Interviewer: The target is an SH2 domain protein from Strongyloidea.

Target sequence: MGRIVGTDGIFLIRPSASQVNKLVLSVLHGERVSHCLIGQTPQGWGFENGGVYFVTIGDFVRYYSHASLEEHNSEIKTVLALPALGC

Starting binder: SFEKRFKALLREAAPELSEKQLENAFKNNERFKKMLMKERGYSKKEIKRILKAMEKILKEVMKEKRAQ

Predicted starting complex, target first:
């Protein structure tokens, strides 16, 4: 259900200005924008301490388009529903 | 509304991005964005409307950055 009512999960991904080999996911949920670090390692892209890594950032996005970000942060109760900007 | 929320997201995250980076990011991965929207059950008509609204708002944000 990603209709008008489900406008939570509008997101973008941008490079981290301060941390090498990291991206920042910014996601809108409720009336908040939350910012999460995405690290790049030899195993791929993933949330820090997330335990799951993806070969490409596109794969990361596709996974979290169906899995709630609650896996990473209990306050972020949404999937990645609608990309605002590409990587 | 969707438009208001999208604009808020861009304003929060976009200050660090150049006008060119914003333009390219909107154009990048358009097929991937459409695929994600289709998987979420958006119709072809809804996808067109949403992408057009996003482009309009992105242009508004880019205009704001030029004025800074």
């Amino acid at each position: 259900m990603g209709r008008i009512v489900g406008t939570d999960g509008i997101f973008l991904i941008r490079p981290s200005a301060s941390q090498v080999n990291k991206l920042v996911l910014s996601v809108l949920h409720g009336e908040r924008v939350s910012h999460c670090l995405i690290g790049q390692t030899p195993q791929g892209w993933g949330f820090e301490n997330g335990g799951v890594y993806f070969v490409t950032i596109g794969d990361f996005v596709r996974y979290y388009s169906h899995a709630s970000l609650e896996e990473h942060n209990s306050e972020i109760k949404t999937v990645l529903a609608l990309p605002a900007l590409g990587c | 509304s969707f438009e208001k929320r999208f604009k808020a997201l861009l304003r929060e995250a976009a200050p660090e991005l150049s006008e060119k980076q914003l333009e390219n990011a909107f154009k990048n991965n358009e097929r991937f964005k459409k695929m994600l929207m289709k998987e979420r059950g958006y119709s072809k008509k809804e996808i067109k409307r949403i992408l057009k609204a996003m482009e309009k708002i992105l242009k508004e944000v880019m205009k704001e950055k030029r004025a800074q």

Designer: All structures and binding effects here are inferred by computation rather than measured.

Interviewer: Binder loop residue L17 rests against target R14. Suppose someone swaps in L17I. Is that an upgrade for binding?

Designer: No, a predicted downgrade. The binder sits differently, and its I17 finds no steady partner. Branching closer to the backbone may suit this loop poorly. The starting binder remains the working design.

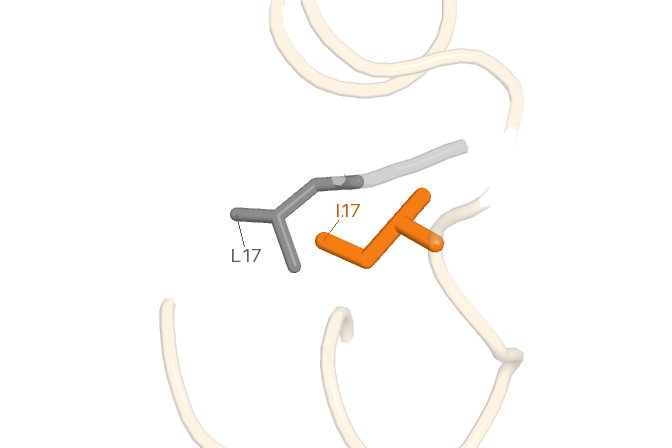
L17I in the new pose, with the old side chain gray and the new one orange; target residues, blue in close-ups, are too distant to appear here. Dashes in these pictures mark polar contacts in a single prediction; the text follows the consensus of the predictions, so the two can differ.

Interviewer: Binder E12 touches target V33 and hydrogen-bonds to H35, while binder N29 has no steady contact. With E12R and N29Y, does binding get stronger?

Designer: No, it is predicted to weaken. In a different pose, binder R12 has no lasting partner and Y29 only grazes target A84 and L85. Losing the hydrogen bond may contribute, though either mutation could be responsible.

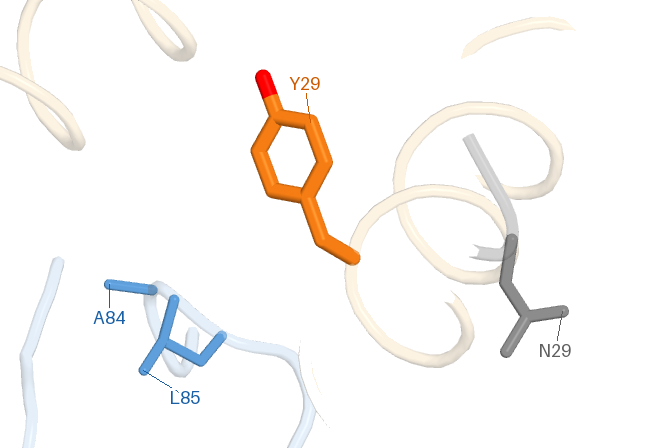
N29Y in the new pose, beside target A84 and L85.

Interviewer: Binder L9 lies against target strand residues I10, S26 and V33, and binder K33 brushes target P83. True or false: with L9Y and K33E, the variant binds less well than the working design.

Designer: True, far less well by prediction, and it cannot be placed on the target with confidence. Tyrosine may be too bulky for the leucine's spot, but there are no reliable contacts to confirm that.

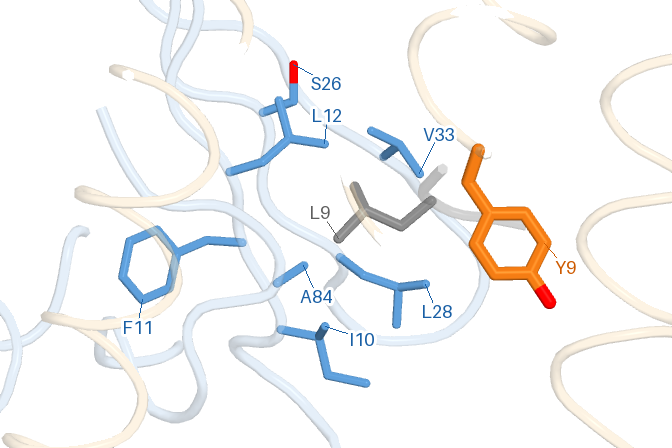
L9Y laid onto the earlier pose, among target residues including I10, S26 and V33.

Interviewer: L10, in the binder's first helix, has no steady contact. Would L10M be an upgrade?

Designer: No, a computed downgrade. The methionine reaches target L82 and P83, but in a different pose, which may fit less well overall.

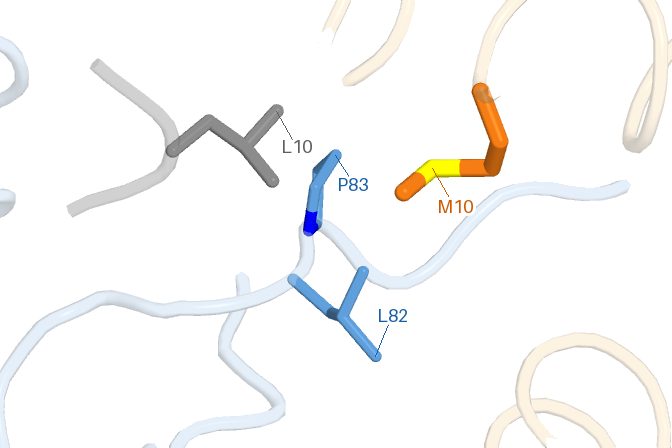
L10M in the new pose, with target L82 and P83.

Interviewer: Binder K33 brushes target P83, and binder M35 leans on target R62. Do K33E and M35I strengthen binding?

Designer: No, modelled binding weakens. The binder is repositioned, with its I35 against target V33 and its E33 unpartnered. Both new side chains are shorter and may lack the reach to support the earlier arrangement.

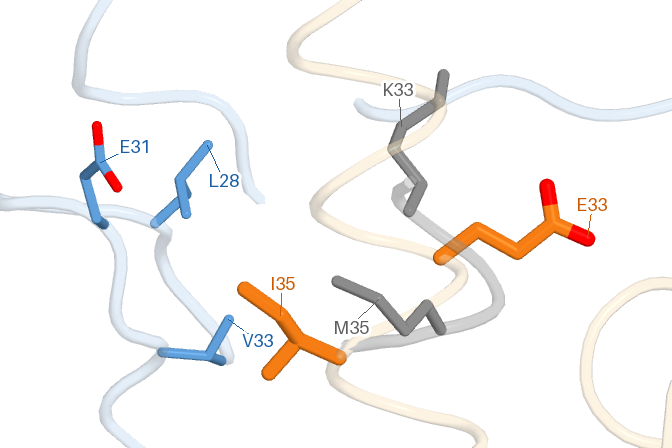
M35I and K33E in the new pose, with target L28, E31 and V33.

Interviewer: Binder E39 lies against target R62, forms a salt bridge with it and hydrogen-bonds to target H66. Binder N29 has no regular partner. True or false: N29T with E39Q binds less well.

Designer: True, as predicted binding goes. In another pose, binder T29 touches target A84, and binder Q39 hydrogen-bonds to target H35 and the V33 backbone. Neutral glutamine cannot form the salt bridge, a plausible cost.

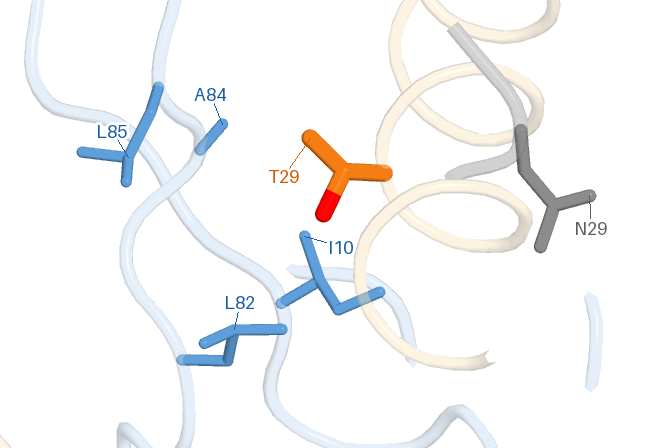
N29T in the new pose, with target I10, L82, A84 and L85.

Interviewer: Binder R5 touches target T7 and L28, pairs with the charge of D8, and hydrogen-bonds to T7 and the G30 backbone. Suppose it becomes glycine, R5G. An upgrade?

Designer: No, more of a wash in the predictions. The pose changes and the glycine holds no steady contact, so the arginine's interactions may bring little net benefit. The mutation is not kept here.

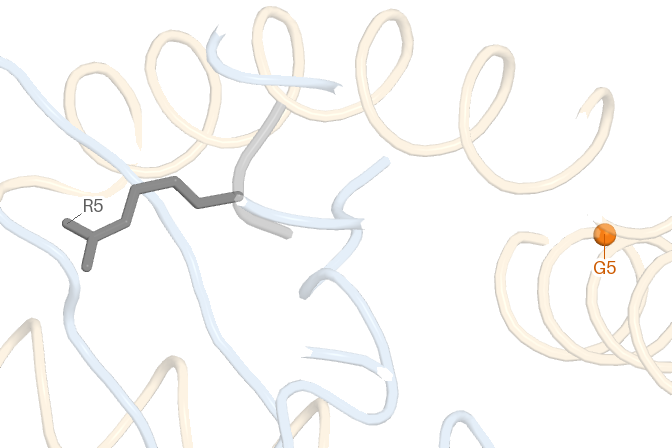
R5G in the new pose, with no target residue near enough to draw.

Interviewer: If the binder carries N29T alone, replacing that unpartnered asparagine, does binding get stronger?

Designer: No, it is expected to stay about the same, so the working design stands. The threonine again meets target A84 in a different pose. That points to E39Q as the likely liability in the earlier pair.

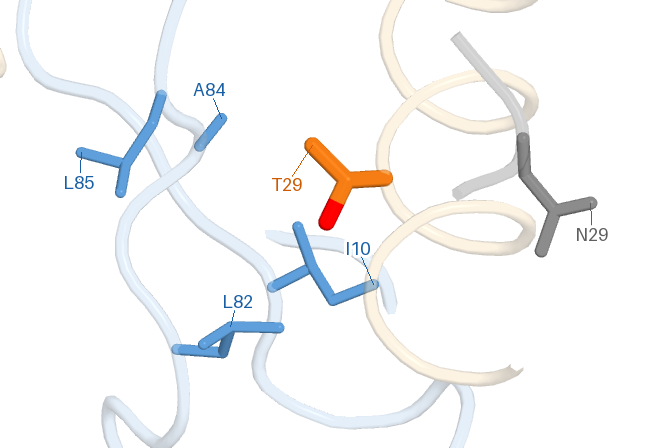
N29T alone in its new pose, with target I10, L82, A84 and L85.

Interviewer: Binder L10 lacks a steady contact, and A13 just reaches target L12 and R14. True or false: L10I with A13L binds less well.

Designer: True, and the predicted loss is large, with no reliable placement on the target. Leucine may crowd a space that fits alanine, although the isoleucine could also be at fault.

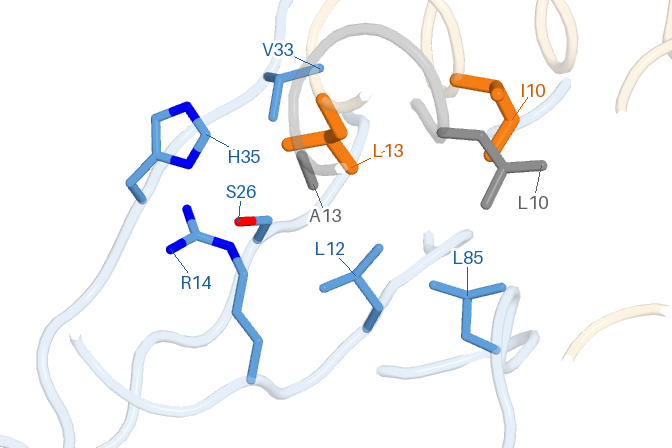
A13L and L10I, with target residues including L12, R14 and H35.

Interviewer: K33, in the binder's second helix, only skims target P83, and L58 in its third has no steady contact. Suppose someone swaps in K33M and L58H. An upgrade?

Designer: Yes, a large predicted upgrade, and this becomes the working design. Binder M33 settles against target L82 and P83, while binder H58 has no partner. The pose shifts, bringing binder F2, R5 and L10 onto target P83, I10 and L12 respectively. Binder F6 leaves target A84, binder L36 leaves target P83, and binder E39 loses its bond to target H66. An uncharged, flexible methionine plausibly suits this hydrophobic loop better than lysine, but neither mutation is tested alone.

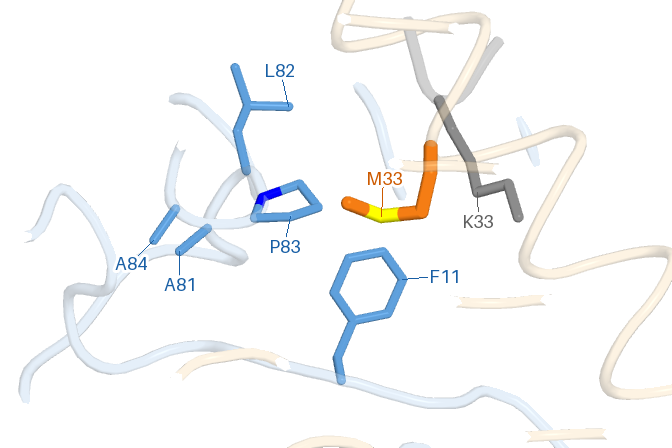
K33M, with target F11, A81, L82, P83 and A84.

Interviewer: Binder A8 makes no lasting target contact. With A8T, does binding get stronger?

Designer: Yes, predicted binding strengthens, and A8T is carried forward. The threonine has no steady contact either. Elsewhere, binder M37 gains target L82 and binder M33 loses target P83. The effect may be indirect, as the contacts don't clearly explain it.

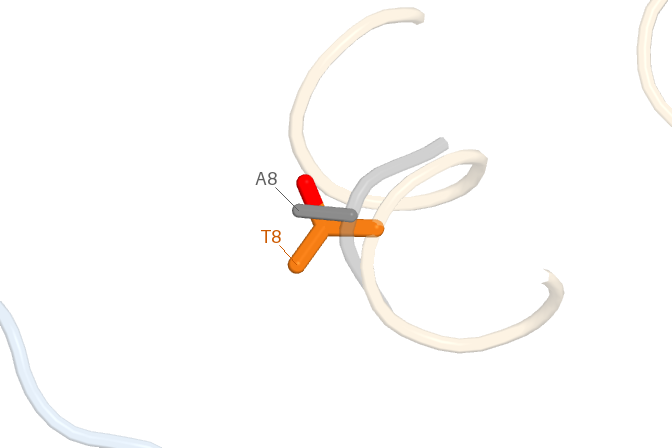
A8T, with no target residue within drawing range.

Interviewer: Binder M35 now touches target V61 and R62, and binder E39 keeps its salt bridge to that arginine. True or false: M35Q with E39K binds less well than the working design.

Designer: True, computed binding drops. Binder Q35 hydrogen-bonds to target R62, but binder K39 puts a positive charge beside it. Repulsion and lost hydrophobic contact probably outweigh the contacts gained elsewhere with target I10 and F11.

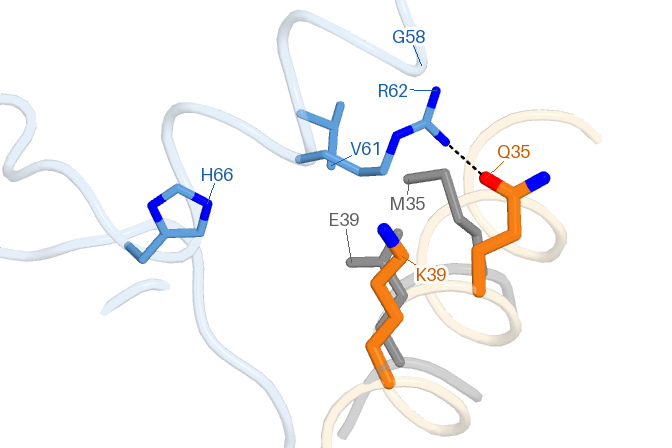
M35Q and E39K, with target G58, V61, R62 and H66.

Interviewer: Binder R5 now rests on target I10 and L28, while binder R31 has no steady partner. Would R5G with R31A be an upgrade?

Designer: Yes, a predicted upgrade, and both join the working design. Binder G5 grazes target T7, I10 and L28, binder A31 has no partner, and binder M33 trades target L82 for P83. Shedding positive charge might help near an arginine-bearing surface. R5G alone is a wash in the starting binder, so the gain could come from R31A, the changed context or both.

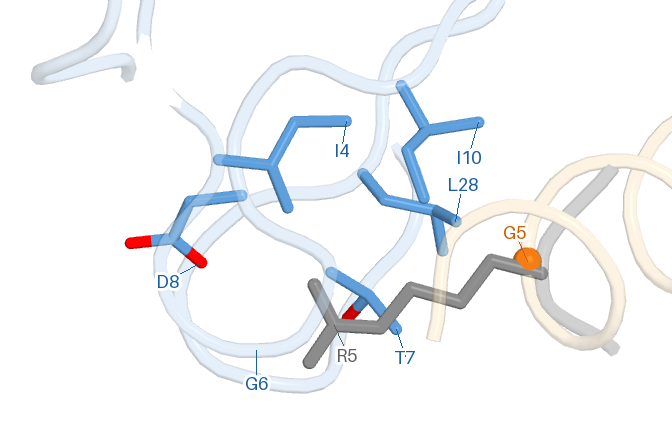
R5G, with target residues including T7, D8, I10 and L28.

Interviewer: E46, in the binder's third helix, touches target L85. Does E46Y strengthen binding?

Designer: No, modelled binding stays about the same. The tyrosine hydrogen-bonds to the backbone of target A84, and binder M37 moves from target L82 to P83. These look like even trades, and the mutation is not kept.

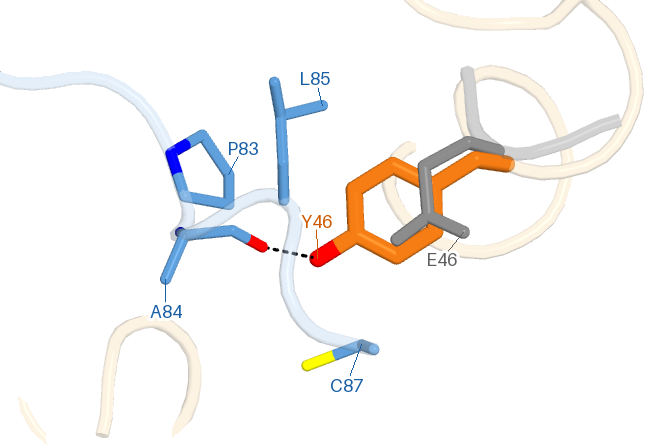
E46Y, with target P83, A84, L85 and C87.

Interviewer: True or false: with E46D, shortening that same side chain beside target L85, the binder binds less well.

Designer: False, it is expected to bind about as well. Aspartate still touches target L85, and binder L17 gains target R14. Position 46 seems tolerant, and the working design keeps its glutamate.

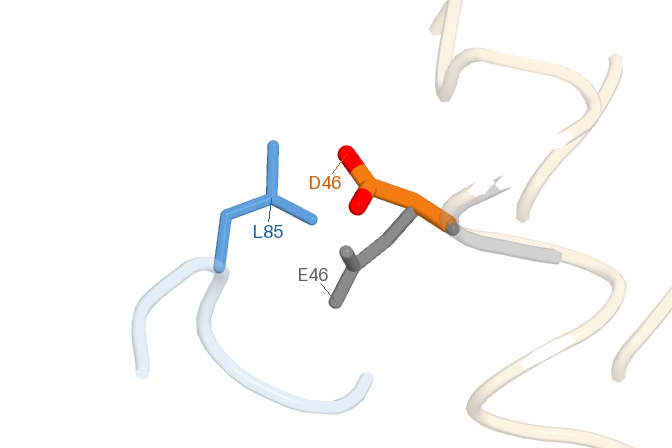
E46D, beside target L85.

Interviewer: Binder A25 sits against target R14, and binder N28 has no steady contact. Suppose someone swaps in A25V and N28D. An upgrade?

Designer: No, a large predicted downgrade. The binder docks differently, with its V25 on target L85 and its D28 unpartnered. Valine may not fit beside target R14, and both new residues tend to be less favorable in helices than alanine.

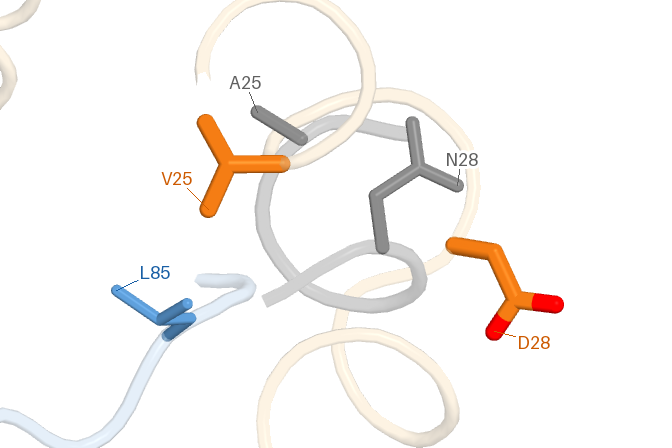
A25V and N28D in the new pose, with target L85.

Interviewer: Binder F2 nestles against target I4, I10 and P83. Binder Y42 touches target L82 and L85 and hydrogen-bonds to the P83 backbone. With F2D and Y42F, does binding get stronger?

Designer: No, it is predicted to weaken sharply, and no trustworthy pose emerges. Aspartate brings charge to a hydrophobic patch, and phenylalanine lacks tyrosine's hydrogen-bonding hydroxyl. Either could matter.

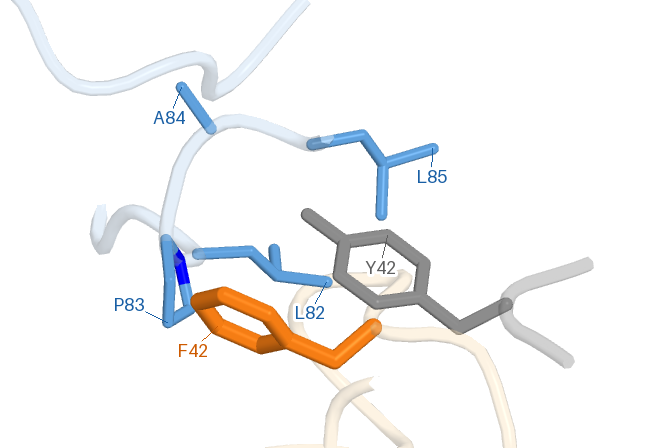
Y42F laid onto the earlier pose, with target L82, P83, A84 and L85.

Interviewer: Now pair F2D, at that same patch, with G5P, where the binder's glycine skims target T7, I10 and L28. True or false: this variant binds less well.

Designer: True, far less well in the predictions. The pose changes and neither new residue holds a contact. Both F2D variants fare badly, suggesting that the aromatic ring matters, though proline may also disrupt the first helix.

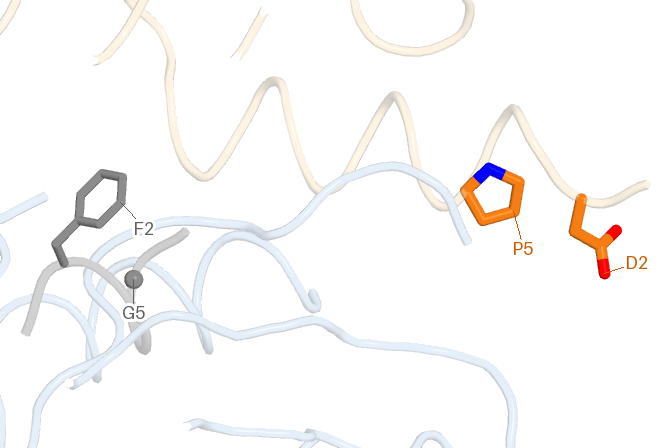
F2D and G5P in the new pose, with no target residue close enough to show.

Interviewer: Binder M33 lies against target F11 and P83. Would M33T be an upgrade?

Designer: No, a large computed downgrade. The binder adopts another pose, and the threonine has no steady partner. It is probably too short and polar to span those hydrophobic residues. This single mutation supports an important role for the methionine.

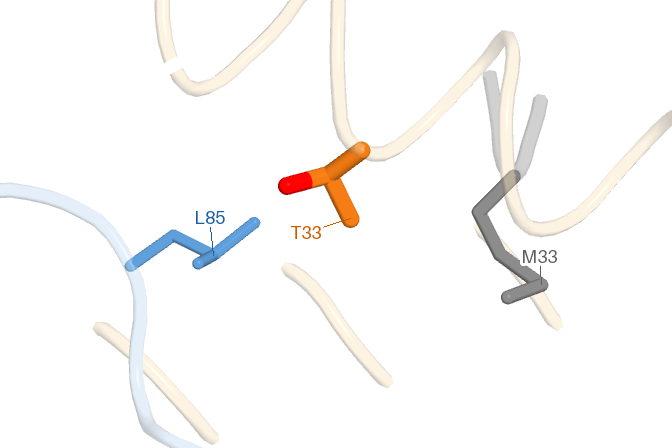
M33T in the new pose, with target L85.

Interviewer: Which design comes out best overall?

Designer: The one carrying R5G, A8T, R31A, K33M and L58H. It is predicted to bind far better than the starting binder, and its interface is modelled with confidence.

Final sequence: SFEKGFKTLLREAAPELSEKQLENAFKNNEAFMKMLMKERGYSKKEIKRILKAMEKIHKEVMKEKRAQ

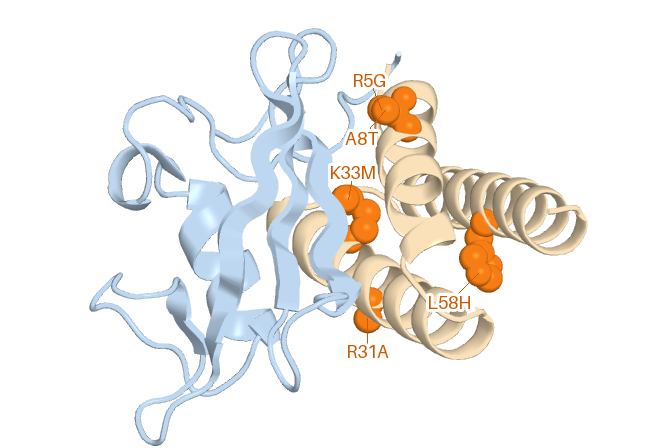
The whole final complex, with the target pale blue, the binder pale orange and the side chains that differ from the start as orange spheres.

Interviewer: What does this target want from a binder?

Designer: The predictions favor broad hydrophobic contact supported by complementary charges. On the binder's first helix, an aromatic F2 covers target I4, I10 and P83, while binder F6, L9 and L10 meet the target's strands around L12. On the second, a long, nonpolar M33 reaches target F11 and P83. Binder F32, M35, L36 and M37 extend that surface across the target's helix around V61 and its loop at L82.

The favored design also has acidic binder residues E16 and E39 facing target R14 and R62. Binder N29, R40 and Y42 hydrogen-bond to the target backbone at I13, S65 and P83 respectively, though the value of each bond is not isolated.

The predictions argue against shortening binder M33 to threonine, and against L10M and L17I in the starting binder. Less directly, paired mutations warn against charge at binder position 2, extra bulk at 9, 13 or 25, and loss of the acid at 39. Position 46 tolerates quite different side chains, and A8T suggests that a position without steady target contact can still improve predicted binding.